Nanobody design against an ArnR1-like winged helix-turn-helix protein

Target, an ArnR1-like winged helix-turn-helix domain-containing protein from Thermoprotei (possibly a single domain of it): MKKRSRISIIYDILSYIEREGGEVLATRLATATGLAYDRLVKILDELNDKNIVHMIVDERSRRVKITDKGLVLLKRIRDLKDLLKDLGIDIG

Starting nanobody (VHH): QVQLQESGGGLVQAGGSLRLSCAASGNTFNIKTMGWYRQAPGKEREFVAGILVNGDAGYADSVKGRFTISRDNAKNTVYLQMNSLKPEDTAVYYCAVSKYYLRGGRDGYQYWGQGTQVTVSS

Computed backbone of the complex, before any changes:
């Protein structure tokens, strides 16, 4: 079974939220990233604690919004991935 | 990892006022929502009021106009000013907090206090 690195998982999460306009349902994010919902929520809680995302909860939904800090992190990861790819290195 | 301590409860005559306080300690970074619930004997715990970090507040219909929630973000402390108290306000009042933005300040609280008794005599 193929196993993504932690950085790759965070990149996939933040990249998808950005593509969806900066905010997305957690269930849609789980489907898009191929993560079990409980595992995704655990990762999102860590990102929330670090102000990379904001968790927004109401009676019927859990939404995730990327922050300005999260957008900066996403750009840094993207730049690193691109550089390493040019050198033949896959972060995985 | 967040500890909550309520204070300010007690016995008061109907028509009187009390102010509850609740201080959060421990891992208090990024507390987004703070609130109050209450539970009367033989009843389920019910929402009273909640307040977001930006000051937006929500109230149960039974307390609107009589209760005011506020927070001091620097002290990680939430307050409940209770005016025009009625015997039906008698309950144990619980402080609660969340690191999530809870719409209306209602559902999804993660950390709870031990409670403080409020008794309103007729």
């Amino acid at each position: 079974m193929k196993k993504r690195s932690r950085i790759s998982i965070i990149y996939d999460i933040l990249s998808y939220i950005e593509r969806e306009g900066g905010e997305v349902l957690a269930t849609r994010l789980a489907t898009a990233t191929g993560l079990a919902y409980d595992r995704l929520v655990k990762i999102l809680d860590e990102l929330n604690d670090k102000n990379i995302v904001h968790m927004i909860v109401d009676e019927r939904s859990r939404r995730v919004k990327i922050t300005d800090k999260g957008l900066v992190l996403l750009k840094r990861i993207r730049d690193l991935k691109d550089l390493l790819k040019d050198l033949g290195i896959d972060i995985g | 990892q967040v500890q909550l301590q309520e204070s300010g409860g007690g016995l008061v005559q109907a028509g009187g006022s009390l102010r509850l306080s609740c201080a959060a300690s421990g891992n208090t970074f990024n507390i987004k929502t703070m609130g109050w619930y209450r539970q009367a004997p033989g009843k389920e715990r019910e929402f009273v009021a909640g307040i977001l970090v930006n000051g937006d507040a929500g109230y149960a219909d039974s307390v609107k106009g009589r209760f005011t929630i506020s927070r001091d973000n620097a002290k990680n402390t939430v307050y409940l000013q209770m005016n025009s108290l009625k015997p039906e306000d008698t309950a144990v009042y619980y402080c609660a907090v969340s690191k999530y933005y809870l719409r209306g300040g209602r559902d999804g609280y993660q950390y709870w206090g031990q409670g403080t008794q409020v008794t309103v005599s007729s």

The site spans a target helix carrying Asp45, Asn48 and Asp49, a strand from His54 to Asp58, and the nearby Glu59 and Arg62. In the starting design, the binder's CDR3 runs along that strand, with Tyr101 and Arg103 pairing backbone to backbone with it. Binder Lys99 and Tyr100 reach toward the helix, as does Asn30 of CDR1. Residues are numbered sequentially along each chain, without an antibody numbering scheme.

All structures and outcomes here come from computation, and none has been measured. Each mutant is built on and compared with the reference, the best design up to that point. Substitutions are always in the binder, and the residues they contact belong to the target.

Mutant 1. K32N and Y100R are made in the starting design. Lys32 in CDR1 only grazes Asn51 and His54, while Tyr100 in CDR3 hydrogen-bonds to Asp45 and Arg62 and rests against Asp45, Met55 and Val57. The predicted effect is strongly negative, and the reference stays. The mutant has no reliable docked model. Arginine could in principle pair with Asp45, but it lacks the ring that covers Met55 and Val57, which may matter more than the change at the lightly engaged position 32.

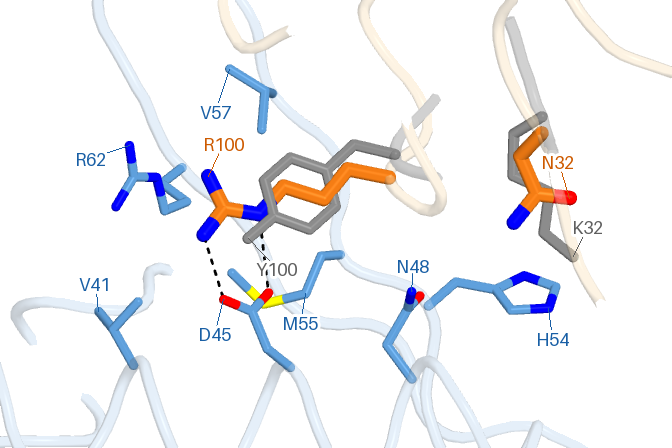
Y100R and K32N near target Asp45, His54, Met55, Val57 and Arg62, with old side chains gray, new ones orange and target residues blue. These views use one predicted model apiece and draw its polar contacts as dashes; the text goes by what most predictions agree on, which may be fewer bonds.

Mutant 2. N30W, K99Q and Y100D alter the residues facing the helix. Asn30 hydrogen-bonds to the backbone of Asp49, Lys99 forms a salt bridge with Asp49 and a backbone hydrogen bond to Asn48, and Tyr100 has the contacts just described. The combination is computed to be highly unfavorable and is dropped. Its placement on the target is uncertain. Removing a positive charge and adding a negative one beside an acidic helix is a plausible cause, though the bulky tryptophan may contribute.

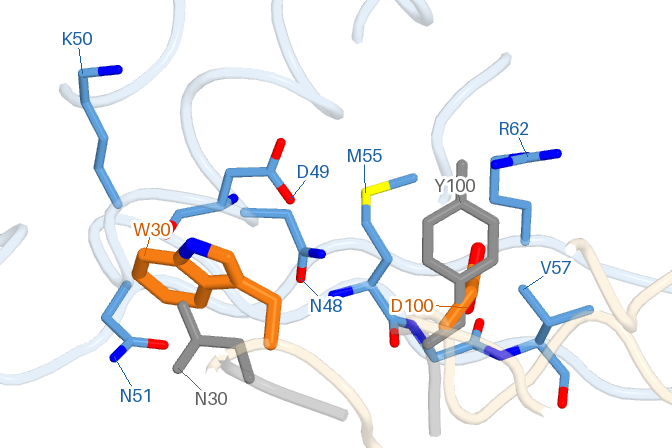
Y100D and N30W, overlaid on the reference pose, with target Asn48, Asp49, Met55, Val57 and Arg62.

Mutant 3. Y101L and R103F change the strand-pairing part of CDR3. Tyr101 lies against His54 and Ile56 and shares backbone hydrogen bonds with Met55 and Val57. Arg103 pairs with the Val57 backbone and leans on Asp58. The predicted effect is strongly negative, so neither is kept. No dependable pose emerges. Both new side chains could in principle preserve backbone pairing, so their shapes may be the problem, but there are no contacts to confirm it.

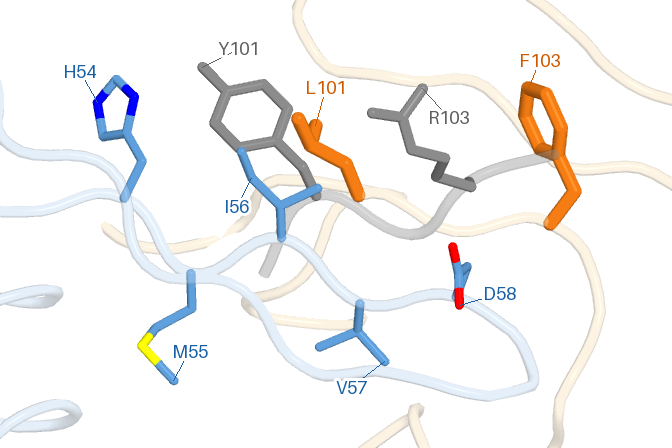
Y101L and R103F, overlaid on the reference pose, along target His54 to Asp58.

Mutant 4. N30S shortens the side chain that bonds to the Asp49 backbone, and Y101N replaces the ring lying on His54 and Ile56. This pair is computed to be unfavorable, and the starting design remains the reference. The complex cannot be modelled with confidence. A small polar asparagine is probably a poor cover for Ile56, and serine may not reach Asp49.

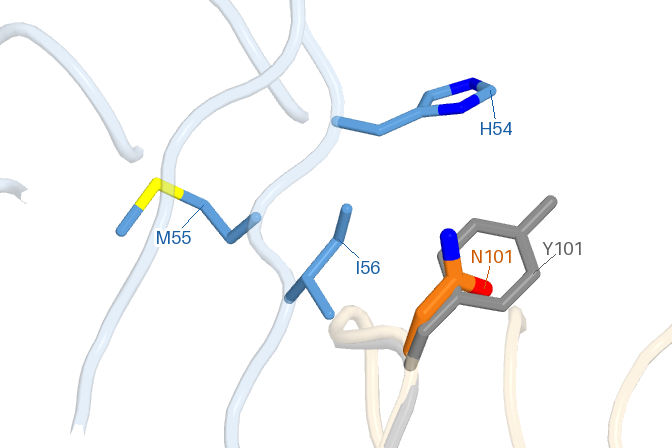
Y101N beside target His54, Met55 and Ile56.

Mutant 5. Y101I, R103I and R106G all fall in CDR3. Tyr101 sits on His54 and Ile56, Arg103 sits on Asp58, and both pair with the strand backbone, whereas Arg106 has no lasting contact. The predicted effect is positive, and this mutant becomes the reference. Ile101 keeps the contacts of the tyrosine, Ile103 keeps the Val57 backbone bond and now rests on Ile56, and Gly106 lightly brushes Val57 to Glu59. Elsewhere, Lys32 settles against His54 and Lys99 adds a salt bridge to Asp45. Tyr100 gains packing on Asn48 but loses its packing on Asp45 and its bond to Arg62. Isoleucine is β-branched and favors an extended backbone, so it may steady the pairing while covering Ile56, although no single substitution can be credited.

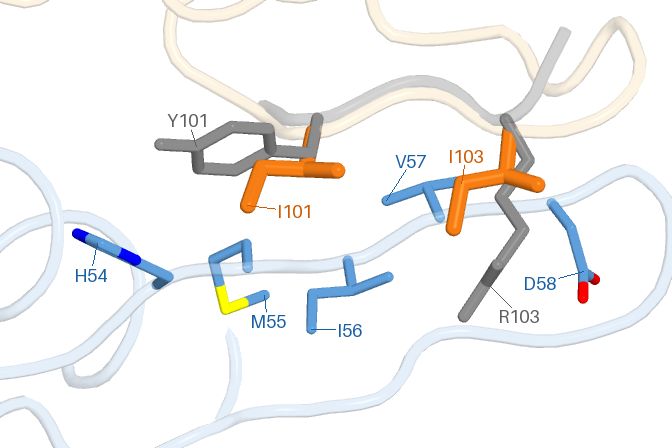
Y101I and R103I along target His54 to Asp58.

Mutant 6. K99R and I101W enlarge two side chains. Lys99 bridges Asp45 and Asp49 and bonds to Asn48 through its backbone, and Ile101 rests on His54 and Ile56. The result is computed to be very unfavorable, and both are discarded. There is no trustworthy pose to inspect. The charge is conserved, so the trouble may be steric, from either the broad guanidinium group at the helix or the indole at the strand.

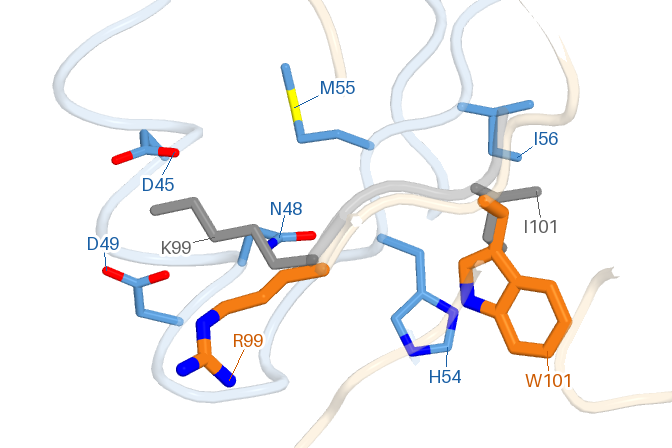
I101W and K99R, overlaid on the reference pose, with target Asp45, Asn48, Asp49, His54 and Ile56.

Mutant 7. N30G, L102E and G106S are combined. In the reference, Asn30 bonds to the Asp49 backbone, Leu102 lies against Val57, and Gly106 skims Val57 to Glu59. The predicted effect is strongly negative, leaving the reference as it is. Gly30 has no stable contact, Glu102 hardly reaches Val57, and Ser106 meets Asp58. Lys99 also loses its salt bridges to Asp45 and Asp49. A carboxylate is a poor partner for valine, and the weakened hold on the helix probably adds to the cost.

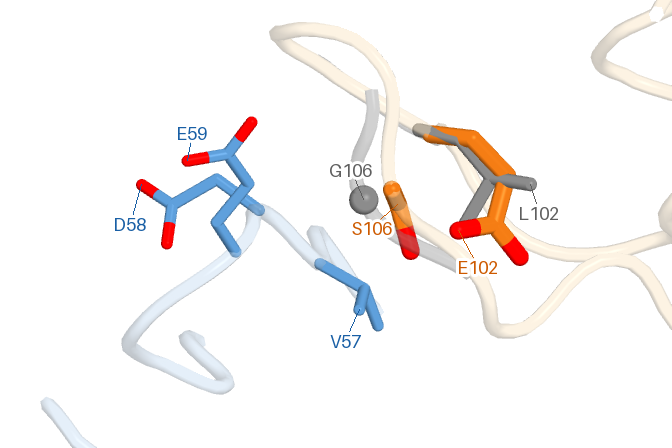
G106S and L102E near target Val57, Asp58 and Glu59.

Mutant 8. Y100N replaces the tyrosine that bonds to Asp45 and covers Asn48, Met55 and Val57. G106R restores the original arginine where glycine just touches the end of the strand. Together they are computed to be highly unfavorable and are not carried forward. The model finds no convincing placement. Asparagine can form hydrogen bonds but is probably too short to span helix and strand, and the arginine's share is unknown.

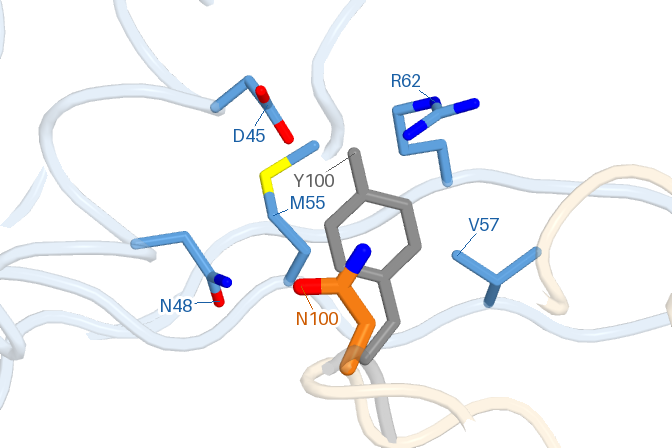
Y100N, overlaid on the reference pose, with target Asp45, Asn48, Met55, Val57 and Arg62.

Mutant 9. V53S changes a CDR2 residue with no persistent target contact, and L102I changes the CDR3 residue lying on Val57. The pair is computed to be favorable and gives the new reference. Ser53 stays clear of the target and Ile102 still lies on Val57, so the contacts do not explain the gain. Another β-branched residue may help keep CDR3 extended, but an indirect effect of Ser53 is also possible.

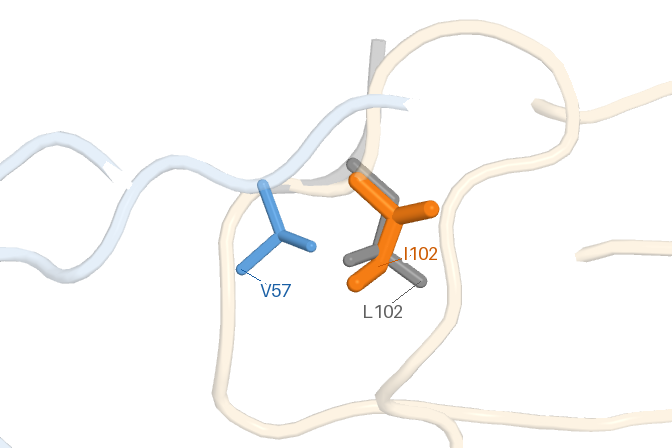
L102I beside target Val57.

Mutant 10. Y100R is paired with D107V. Tyr100 bonds to Asp45 and rests against Asp45, Asn48, Met55 and Val57, while Asp107 in CDR3 only brushes Val57 and Asp58. The predicted effect is strongly negative, and the reference is unchanged. No reliable pose is found. Arg100 has now fared badly alongside different partners, which suggests that a charge complementary to Asp45 cannot stand in for the ring.

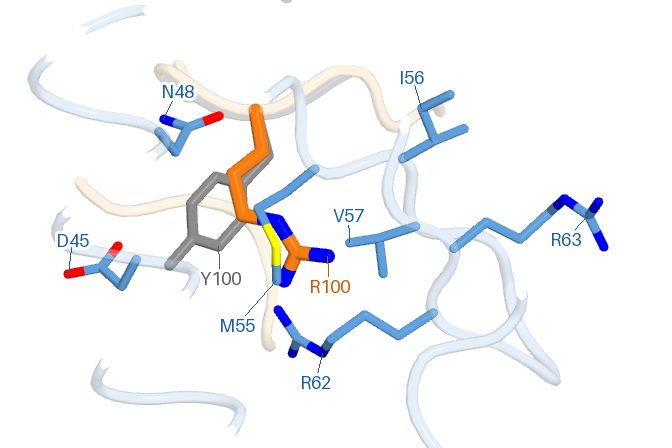
Y100R, overlaid on the reference pose, with target Asp45, Asn48, Met55, Val57 and Arg62.

Mutant 11. K99Q neutralizes the lysine that bridges Asp45 and Asp49. I103L swaps in an isomer of the residue that covers Ile56 and Asp58 and pairs with Val57. This mutant is computed to be very unfavorable and is set aside. Its docking is too uncertain to yield contacts. Glutamine cannot form salt bridges, which seems the likelier cause, though leucine also gives up β-branching.

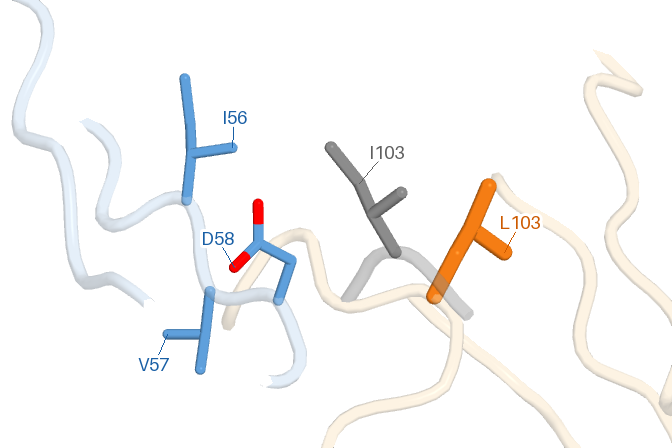
I103L, overlaid on the reference pose, with target Ile56, Val57 and Asp58.

Mutant 12. K32R and Y100F are both conservative substitutions. Lys32 rests on His54, and Tyr100 bonds to Asp45 while lying against Asp45, Asn48, Met55 and Val57. The predicted effect is strongly negative, and neither is retained. Arg32 stays on His54 and adds hydrogen bonds to Asn51 and His54, and Asn30 regains its bond to the Asp49 backbone, which comes and goes between models. Phe100 still covers Asn48, Met55 and Val57 but loses Asp45. The tyrosine hydroxyl therefore appears important, although a cost from Arg32 cannot be excluded.

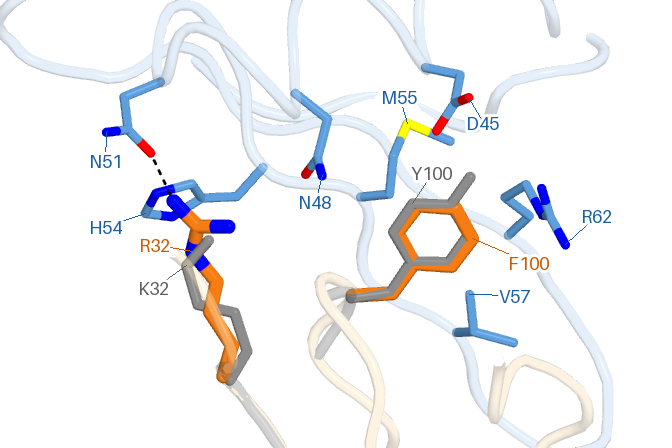
Y100F and K32R with target Asp45, Asn48, Asn51, His54, Met55 and Val57.

Mutant 13. T28I in CDR1 and L52G in CDR2 change residues that make no steady contact with the target. The predicted effect is positive, and the mutant takes over as the reference. Neither Ile28 nor Gly52 engages the target, so the contacts offer no explanation. The substitutions may act through the shape or packing of the binder's own loops.

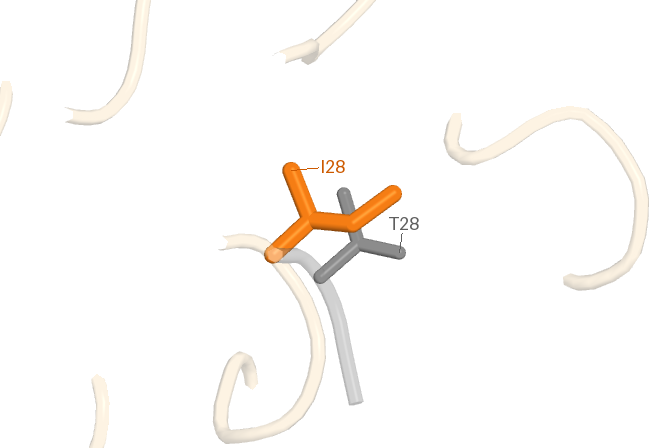
T28I, with no target residue close enough to be drawn.

Mutant 14. I101Y and I102F put aromatic rings on neighboring CDR3 positions. Ile101 covers His54 and Ile56 and pairs with the strand, and Ile102 lies on Val57. The change is computed to be highly unfavorable, so the isoleucines stay. The mutant cannot be placed with confidence. Tyr101 was compatible with docking in the starting design, so Phe102 or the loss of adjacent β-branched residues may be responsible.

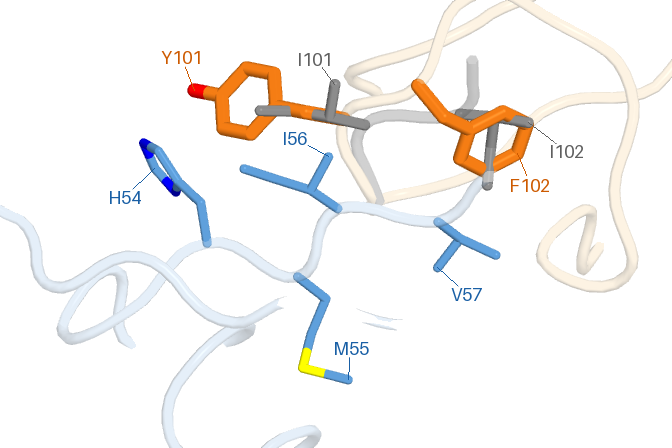
I101Y and I102F, overlaid on the reference pose, along target His54 to Val57.

Mutant 15. Y100T and I103D introduce small polar side chains. Tyr100 links Asp45 to Asn48, Met55 and Val57, and Ile103 rests on Ile56 and Asp58. The predicted effect is strongly negative, and the reference holds. No credible pose results. Threonine has a hydroxyl but little of tyrosine's reach, and aspartate would bring a negative charge next to Ile56 and Asp58, so either could account for the loss.

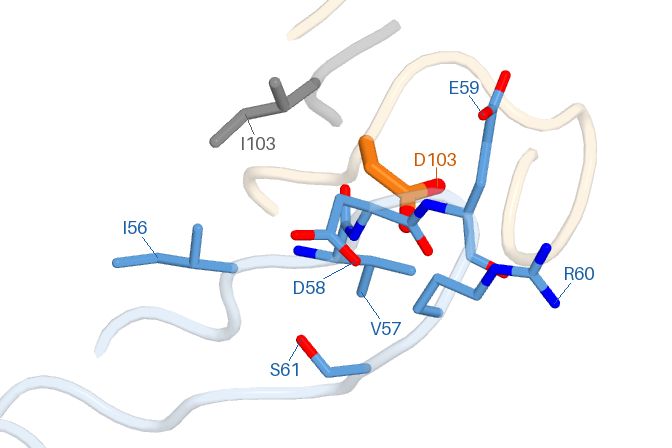
I103D, overlaid on the reference pose, with target Ile56, Val57, Asp58 and Glu59.

Mutant 16. I101Y, I103R and G106R return three positions to their starting residues. Ile101 covers His54 and Ile56, Ile103 covers Ile56 and Asp58, and Gly106 grazes Val57 to Glu59. The reversion is computed to be very unfavorable and is not adopted. Backbone pairing survives and Tyr101 makes the same contacts as isoleucine. Arg103 lies on Ile56 but comes close to the like-charged target Arg63, and Arg106 finds no stable partner. Binder Lys32 leaves His54, Lys99 no longer packs against Asp49, and Gly105 loses the backbone hydrogen bond to Glu59 that it makes in the reference. Repulsion and a looser fit may both contribute, and the result agrees with mutant 5.

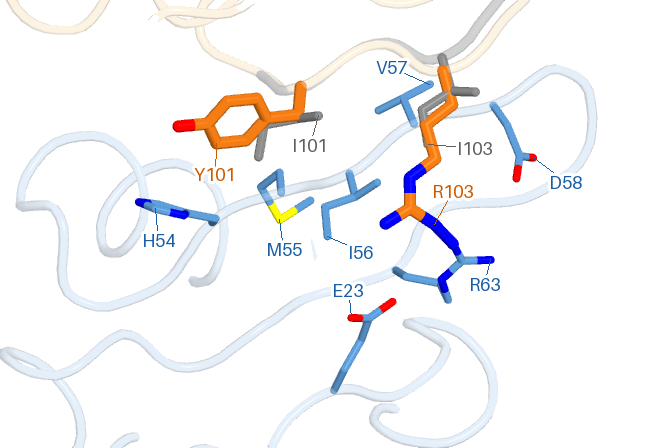
I103R and I101Y with target Glu23, His54, Ile56, Asp58 and Arg63.

Mutant 17. I102F and I103R replace the isoleucine on Val57 and the one on Ile56 and Asp58. The predicted effect is strongly negative, and both are rejected. Phe102 still meets Val57. Arg103 keeps the backbone pairing, lies on Ile56 and forms a salt bridge with Glu23, but again sits near Arg63. Tyr100 slips off Asn48, and Gly105 loses its bond to Glu59. The new salt bridge apparently fails to offset the nearby like charge or the bulkier ring at 102.

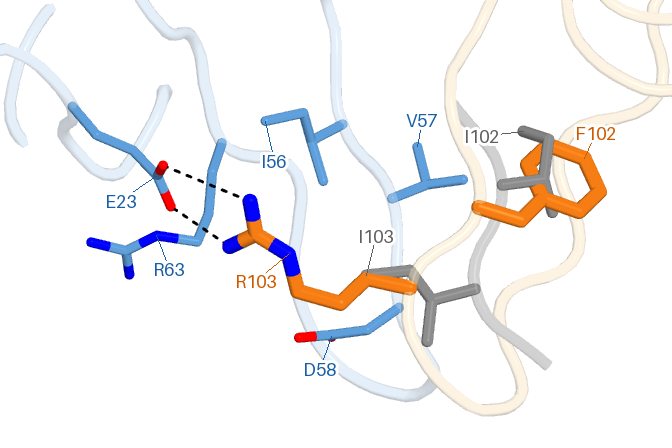
I103R and I102F with target Glu23, Ile56, Val57, Asp58 and Arg63.

Mutant 18. K99S, G105V and G106S alter both ends of the contacting CDR3 segment. Lys99 bridges Asp45 and Asp49, Gly105 bonds to Glu59 through its backbone, and Gly106 lightly touches Val57 to Glu59. The set is computed to be highly unfavorable, and the reference stands. Ser99 bonds to Asn48 but has no salt bridges, Val105 trades the Glu59 bond for packing, and Ser106 meets Asp58. Asn30 gains a bond to the Asn48 backbone, while Tyr100 loses Asn48 and Ile103 loses Asp58. The missing charge is a likely cause, and replacing the glycines may also restrict the loop.

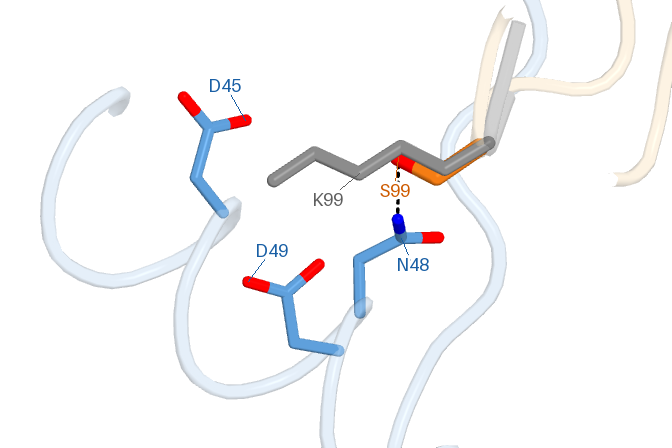
K99S with target Asp45, Asn48 and Asp49.

The best design overall is mutant 13, which carries T28I, L52G, V53S, Y101I, L102I, R103I and R106G. Its interface is modelled with confidence, and it is predicted to be far better than the starting design.

Final sequence: QVQLQESGGGLVQAGGSLRLSCAASGNIFNIKTMGWYRQAPGKEREFVAGIGSNGDAGYADSVKGRFTISRDNAKNTVYLQMNSLKPEDTAVYYCAVSKYIIIGGGDGYQYWGQGTQVTVSS

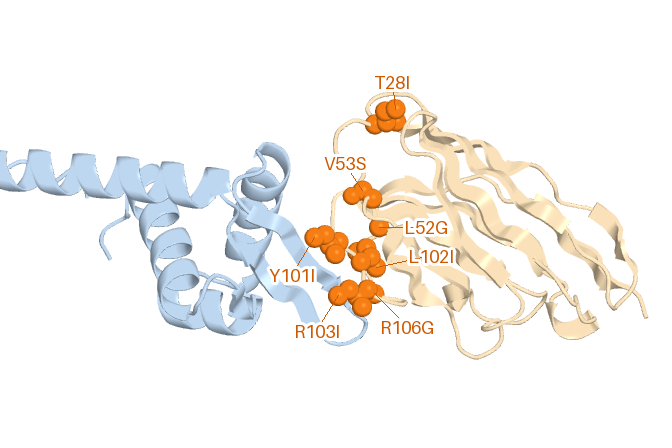
The whole final complex, with the target pale blue, the binder pale orange and the side chains that differ from the start as orange spheres.

The predictions favor a binder whose CDR3 pairs with the target's strand at Met55 and Val57 while anchoring to the acidic helix, with binder positions 99 to 103 carrying the interface. They favor lysine at 99, to bridge Asp45 and Asp49, and tyrosine at 100, whose hydroxyl reaches Asp45 while its ring covers Asn48, Met55 and Val57. At 101 to 103 they favor compact, β-branched hydrophobic side chains, here isoleucines, over His54, Ile56, Val57 and Asp58. Glycines at 105 and 106 suit the stretch near Glu59, and Asn30 and Lys32 add support at Asp49 and His54.

The predictions argue against replacing Lys99 or Tyr100, even conservatively, and against large rings or acidic side chains at 101 to 103, or an arginine at 103 near target Arg63. Extra hydrogen bonds or salt bridges at the edge of the site do not rescue mutants that disturb this core. Because every mutant combines substitutions, these preferences are inferred from patterns across mutants, and none is an isolated effect.